Substitutions in a minibinder against bacterial DNA polymerase subunit beta

The target was bacterial DNA polymerase subunit beta.

Target sequence: MKTTAEYISILRDYVAKNAGKYHITRMGIFGSVARGEQTEGSDVDVYLETSKPSLFALVHIKEDLQKLFGCDVDIVRLREHMDAFLRSRIEKEGIYVG

Starting binder sequence: SKKEKEEEEALEYNAKLNKLPLEEQVGYVRKAYKGGFSEDDVIDVLTDLAKMIEEKVRDEKKKKQLLKRIKEMIDAVIEIYKKENQ

In silico complex, binder last:
């Protein structure tokens, strides 16, 4: 099981290498990992904002992060018309990486 | 200029969409389904792409071509998510 700091370190490196390729403008972790409450088998909740919408990017980023983290990853795209509860959770507990 | 750079980037970004056969692009829809993305998530990203094309691509023939492909992909999303949820 990885710590929050380990997940953040992996994600930071990923963003540094891939932000240009996928046009990432904001990325970070929220949910149980951000709160330090993860257990074995916990999903990692990741938020993502891009300047250019791409189904290709969503699929590849999820696949890449699941390999790197060794667990399931849920990607939430930051967008203007997203669910307000979900936006509030990200604003309250999100850990910005880049 | 900034407008010219944004249009060039929109055209280049969508070049991948146009180069792949529709069947390969539909393969990404299946990957999204298997990867746990909801139907709404996939339609949202495709709709945002269509908005970017409407706003930034000035060549009407190319714009129409790109928007037609996006409509085909949205139709595929609806069919895939309907069939796979049975």
């Amino acid at each position: 099981m990885k710590t929050t700091a380990e997940y953040i370190s992996i994600l930071r490196d990923y963003v540094a290498k891939n932000a240009g390729k996928y046009h990432i403008t904001r990325m970070g972790i929220f949910g149980s990992v951000a709160r330090g409450e993860q257990t074995e088998g916990s999903d990692v909740d990741v938020y993502l904002e891009t300047s250019k919408p791409s189904l290709f990017a969503l699929v590849h980023i999820k696949e890449d992060l699941q390999k790197l983290f060794g667990c399931d990853v849920d990607i939430v795209r930051l967008r203007e018309h997203m669910d307000a509860f979900l936006r509030s959770r990200i604003e309250k507990e999100g850990i910005y990486v880049g | 200029s900034k407008k010219e750079k944004e249009e060039e980037e929109a055209l280049e970004y969508n070049a991948k969409l146009n180069k792949l056969p529709l069947e390969e692009q539909v393969g990404y829809v299946r990957k999204a389904y298997k990867g746990g993305f909801s139907e709404d998530d996939v339609i949202d990203v495709l709709t945002d792409l269509a908005k970017m094309i409407e706003e930034k691509v000035r060549d009407e023939k190319k714009k129409k071509q790109l928007l037609k492909r996006i409509k085909e992909m949205i139709d595929a999303v609806i069919e895939i998510y309907k069939k796979e949820n049975q």

Nothing here was measured in an experiment; all structures and effects on binding were predicted by computation.

Step 1. The substitution K31R changed a lysine in the binder's second helix that rested against target Val59. It was predicted to be beneficial, and the variant became the parent sequence. Arg31 kept the Val59 contact and added a salt bridge to target Glu63, while binder Leu20 met target Phe56. Both side chains are positive, so the advantage probably came from arginine's longer reach and broader charged group.

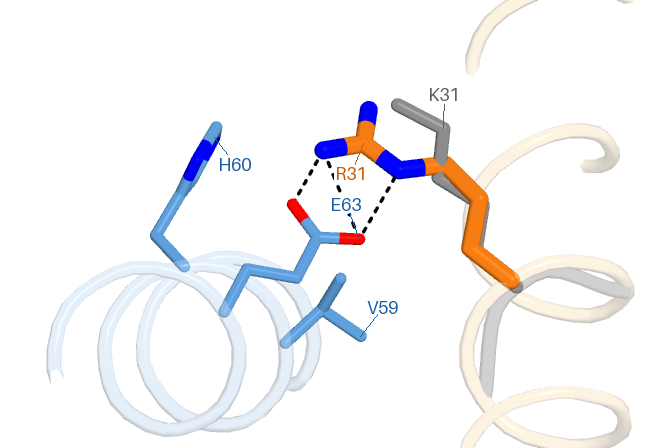
K31R near target Val59, His60 and Glu63, with the old side chain in gray, the new one in orange and target residues in blue. Here and below, any dashes link polar atoms that lie close in one sampled model; only those that persist from model to model count as bonds in the text.

Step 2. F37Y and D48N were made together. Phe37, in a binder loop, lay against target Leu58 and Lys62, while Asp48, in the third helix, touched target Pro53 and formed a salt bridge with Arg77. The variant was predicted to bind worse and was set aside. Tyr37 kept the old contacts, reached target Ile75 and hydrogen-bonded to the Leu58 backbone, but Asn48 had no lasting hold on the target. Losing its charge may have outweighed those gains, even though binder Asp41 now paired with Arg77.

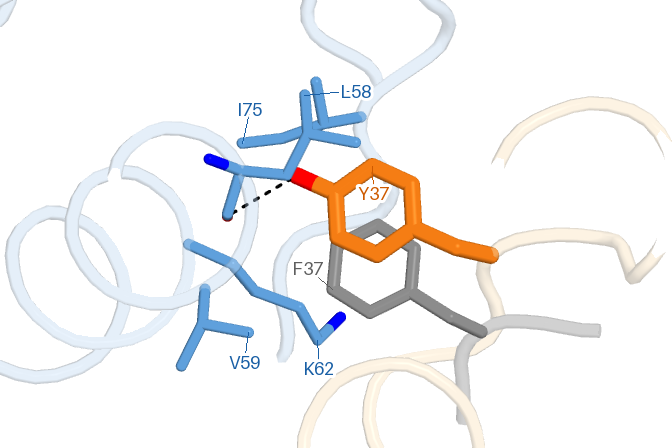
F37Y with target Leu58, Val59, Lys62 and Ile75.

Step 3. Q25L replaced a second-helix glutamine that touched target Phe56, and L49Q replaced a third-helix leucine that only grazed target Pro53. Together they were predicted to be beneficial, and both entered the parent sequence. Leu25 stayed on Phe56, while Gln49 settled against target Pro53 and Ser54 and hydrogen-bonded to the backbone of Leu55. Among other shifts, binder Lys16 met Phe56. An amide can satisfy a backbone polar group as leucine cannot, a plausible source of the gain, although this step did not separate the substitutions.

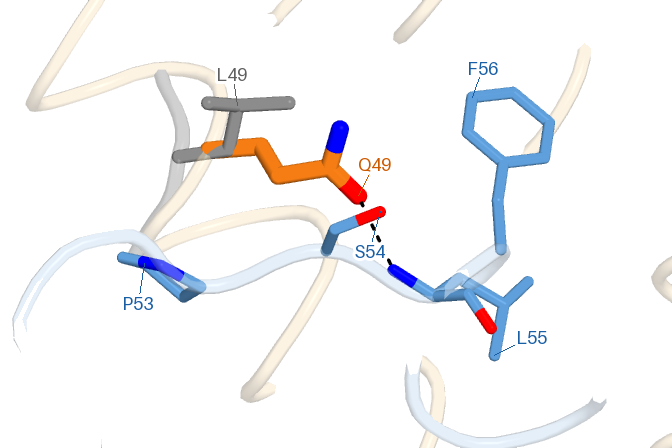
L49Q beside target Pro53, Ser54, Leu55 and Phe56.

Step 4. K16P put proline into the binder's first helix, where Lys16 leaned on target Phe56. The substitution was predicted to be neutral, so the parent sequence stayed as it was. Pro16 touched the same ring. Proline often strains a helix, but any such cost appeared small here.

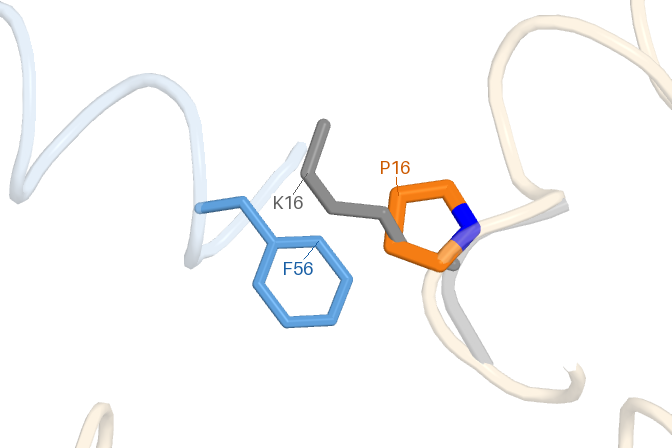
K16P next to target Phe56.

Step 5. K16E reversed the charge of the same binder lysine beside target Phe56. Predicted binding was about the same, and the substitution was not kept. Glu16 also lay against the ring, suggesting that this contact used the side chain's carbon atoms and depended little on its charge.

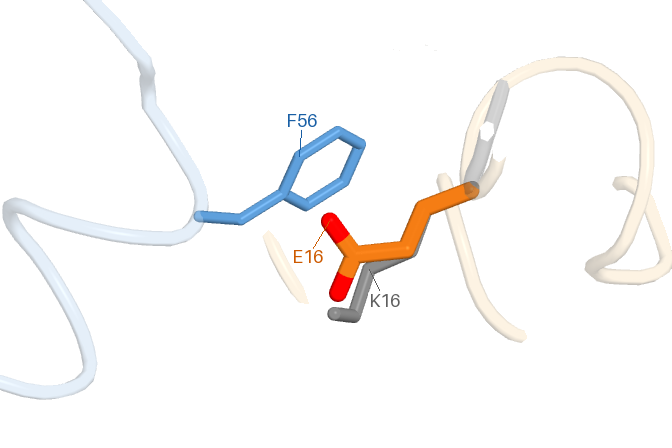
K16E next to target Phe56.

Step 6. K16V exchanged that lysine, still on target Phe56, for a short, branched hydrophobic residue. The effect was predicted to be neutral, leaving the parent sequence unchanged. Val16 maintained the contact, while binder Met52 lost touch with target Pro53. Position 16 seemed to tolerate quite different chemistries.

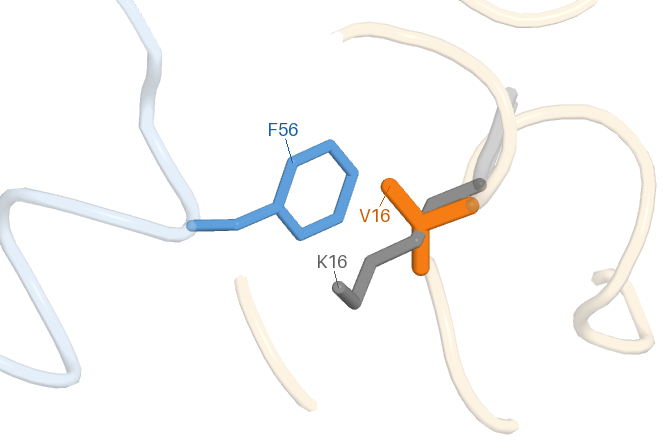
K16V next to target Phe56.

Step 7. Y28L was paired with D48F. Tyr28, in the binder's second helix, lay across target Phe56, Val59 and His60 and hydrogen-bonded to the histidine; binder Asp48 touched target Pro53 and paired with Arg77. This variant was predicted to bind far worse and was dropped. Leu28 contacted target Leu55, Phe56 and Val59 but no longer His60, and Phe48 met target Lys52 and Pro53 without the salt bridge. Hydrophobic contact apparently could not replace the polar interactions, though the share of each substitution remained unknown.

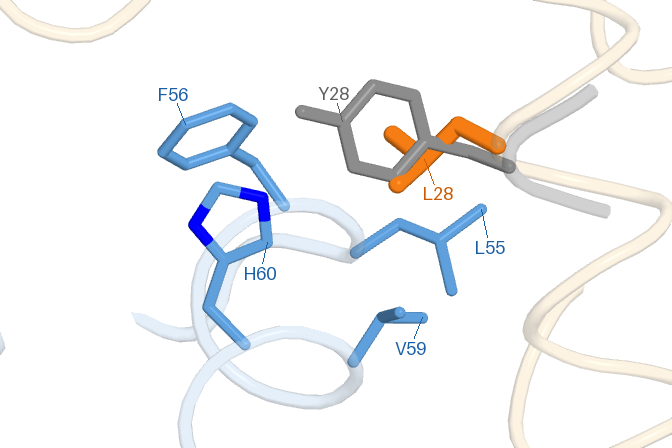
Y28L among target Leu55, Phe56, Val59 and His60.

Step 8. A32F enlarged an alanine in the binder's second helix that lightly brushed target Leu55 and Val59. It was predicted to be strongly deleterious, and alanine was retained. The complex could not be modelled reliably, so there were no new contacts to interpret. One possibility was that the space beside those target residues admitted a methyl group but not an aromatic ring.

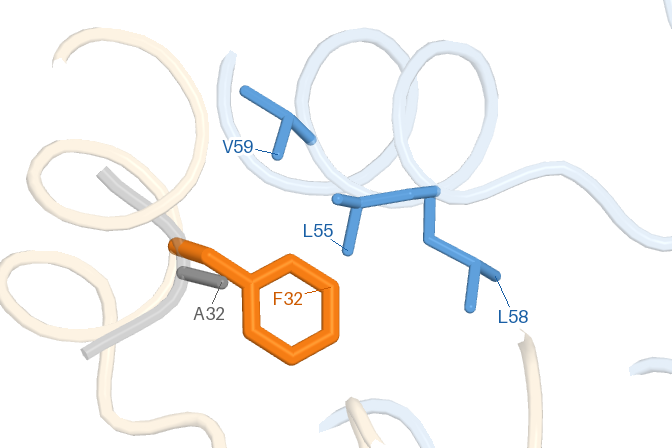
A32F with target Leu55, Leu58 and Val59.

Step 9. L46Y and Q49H both altered the binder's third helix. Leu46 touched target Leu55, and Gln49 bonded to that residue's backbone while resting on target Pro53 and Ser54. Much worse binding was predicted, and neither was carried forward. Tyr46 still touched Leu55, whereas His49 bonded to the Pro53 backbone and gave up the glutamine's other contacts. Binder Tyr13 also slipped off target His23 and Ser54. The redirected hydrogen bond, the added bulk at position 46, or both could have been responsible.

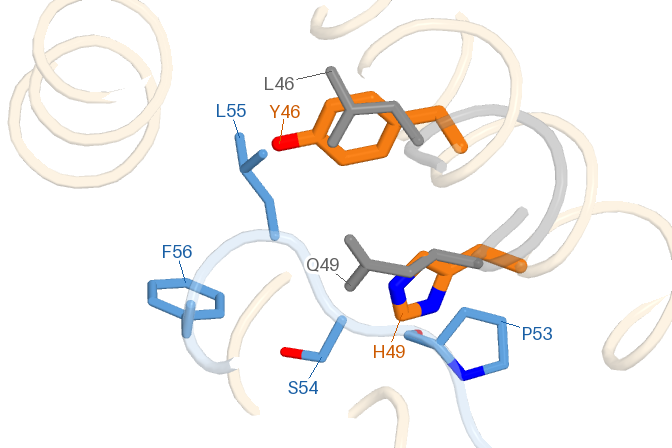
Q49H and L46Y beside target Pro53, Ser54, Leu55 and Phe56.

Step 10. K16P was combined with D40Q. Binder Lys16 lay on target Phe56, and Asp40, in the binder's third helix, had no consistent target partner. The variant was predicted to bind better and became the parent sequence. Pro16 stayed on Phe56, Gln40 just reached target Arg79, and binder Met52 left target Pro53. Because K16P alone had been neutral, the gain pointed to D40Q, by itself or in concert with proline. So faint a new contact did not explain it.

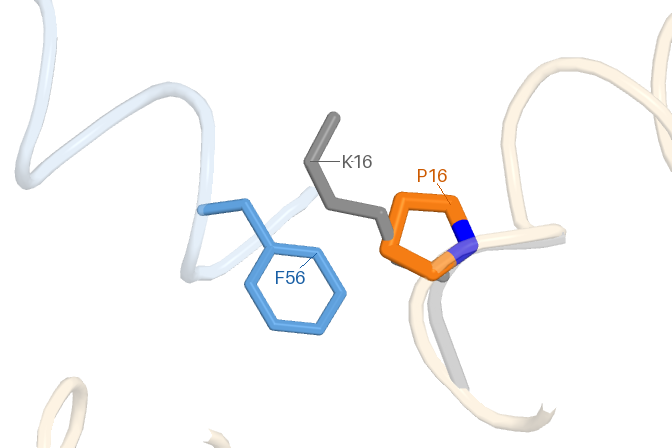
K16P shown with target Phe56.

Step 11. Q49L restored the starting leucine in place of the binder glutamine that contacted target Pro53, Ser54 and the Leu55 backbone. The reversal was predicted to be highly deleterious, so Gln49 stayed. Leu49 merely skimmed Pro53 and made no hydrogen bond. This single substitution isolated position 49 and supported the idea that its amide had mattered in step 3.

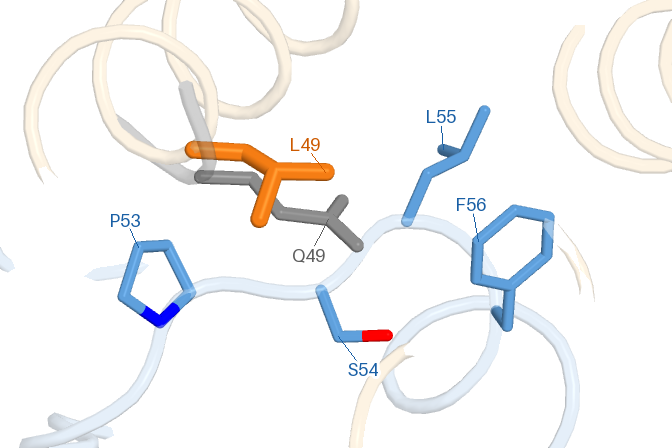
Q49L beside target Pro53, Ser54, Leu55 and Phe56.

Step 12. Y13R was made with D44A. Tyr13, in the binder's first helix, touched target His23, Lys52 and Ser54 and bonded to the Lys52 backbone. Asp44, in its third helix, made a salt bridge with target Arg79 and a backbone hydrogen bond to Arg77. The pair was predicted to be deleterious and was not adopted. Arg13 contacted only Lys52, bringing like charges together, and Ala44 touched Arg79 but made neither polar interaction. Repulsion and lost charge pairing probably both counted against it on this positively charged surface.

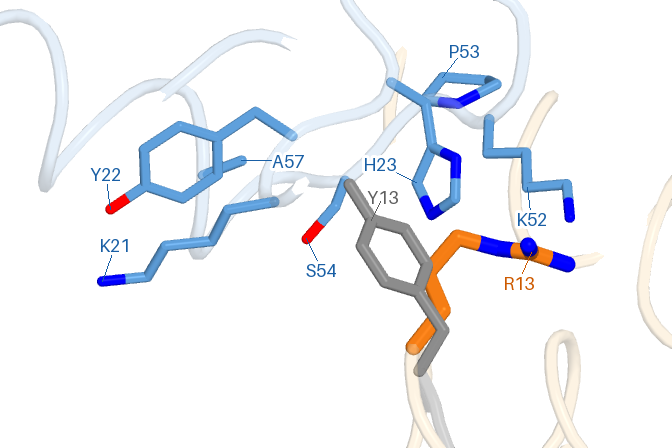
Y13R among target residues including His23, Lys52, Pro53 and Ser54.

Step 13. Y28M and V45S came next. Binder Tyr28 spanned target Phe56, Val59 and His60, while Val45, in the third helix, nestled among target Pro53, Ser54, Leu55, Leu58 and Arg77. Binding was predicted to be worse, and the parent sequence was retained. Met28 touched Leu55, Phe56 and Val59 but missed His60. Ser45 traded the valine's packing for a hydrogen bond to the Leu55 backbone, and binder Gln49 lost its own bond there. The new bond thus seemed to displace an existing one, with packing lost as well.

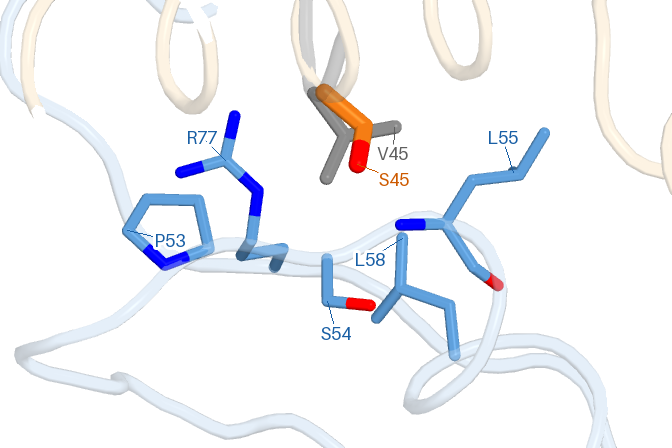
V45S with target Pro53, Ser54, Leu55, Leu58 and Arg77.

Step 14. Y28I and L46V shortened binder Tyr28, which covered target Phe56 and Val59 and bonded to His60, and binder Leu46, which touched target Leu55. The combination was predicted to bind worse and was left behind. Ile28 kept Phe56 and Val59 but lost His60, and Val46 still reached Leu55. Binder Pro16 and Leu17 both came away from Phe56. Every replacement of Tyr28 had forfeited His60, a likely common cause, although each had come with a second substitution.

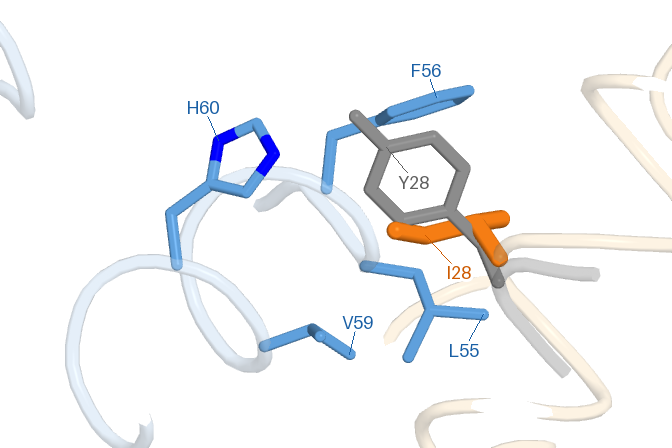
Y28I among target Leu55, Phe56, Val59 and His60.

Step 15. Q40E and V45W changed the binder's third helix, where Gln40 grazed target Arg79 and Val45 sat among target Pro53, Ser54, Leu55, Leu58 and Arg77. They were predicted to be strongly deleterious and were discarded. Glu40 found no stable partner. Trp45 extended to target Thr50 but lost Leu55, and the backbone hydrogen bond from binder Asp44 to Arg77 disappeared. The large ring may have fitted poorly in a site suited to valine, and restoring negative charge at position 40 may have added to the cost.

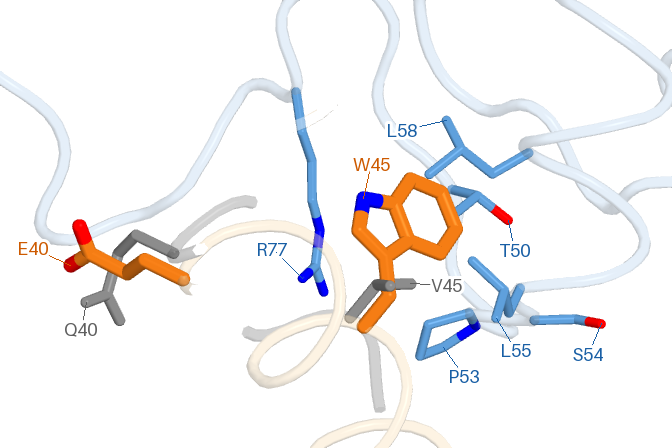
V45W and Q40E with target Thr50, Pro53, Ser54, Leu55, Leu58 and Arg77.

Step 16. Y13N accompanied Q49W. Binder Tyr13 lay against target His23, Lys52 and Ser54, and binder Gln49 engaged target Pro53, Ser54 and the Leu55 backbone. The variant was predicted to bind worse and did not replace the parent sequence. Asn13 hardly reached Lys52. Trp49 spread along the target from Pro53 to Phe56 without the hydrogen bond, and binder Met73 met Leu55. The broader packing presumably failed to make up for the missing tyrosine ring and backbone bonds.

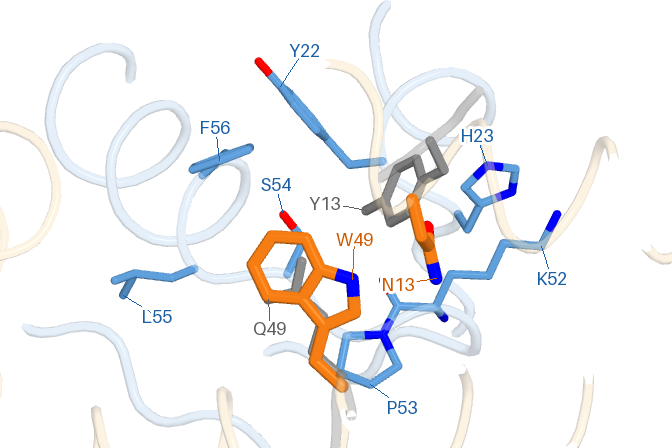
Q49W and Y13N near target Tyr22, His23 and the stretch from Lys52 to Phe56.

The best design overall was the parent sequence from step 10, which carried K16P, Q25L, K31R, D40Q and L49Q. It was predicted to bind far better than the starting design, and its interface was modelled with confidence.

Final binder sequence: SKKEKEEEEALEYNAPLNKLPLEELVGYVRRAYKGGFSEQDVIDVLTDQAKMIEEKVRDEKKKKQLLKRIKEMIDAVIEIYKKENQ

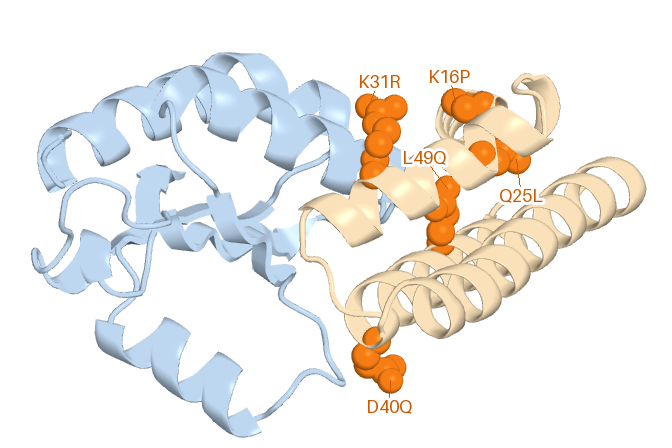
The whole final complex, with the target in pale blue, the binder in pale orange and the side chains that differ from the start as orange spheres.

Against this target, the predictions favored close packing along target residues Lys52 to His60, secured by well-placed hydrogen bonds. The clearest preferences, each tested alone, were for binder Gln49 to bond with the target Leu55 backbone, binder Arg31 to pair with target Glu63, and a small alanine rather than phenylalanine at binder position 32.

Paired substitutions suggested, less firmly, keeping tyrosines at binder positions 13 and 28 for both packing and hydrogen bonding, aliphatic Val45 and Leu46 against target Leu55, and acidic Asp44 and Asp48 opposite target Arg79 and Arg77. Uncharged glutamine appeared preferable at binder position 40, for unclear reasons. Nonpolar binder residues surrounded target Phe56 in the final model, though position 16 accepted varied side chains. The predictions disfavored variants that put bulky rings at binder positions 32, 45 or 46, placed positive charge beside target Lys52, or gave up a hydrogen bond or salt bridge for hydrophobic contact alone.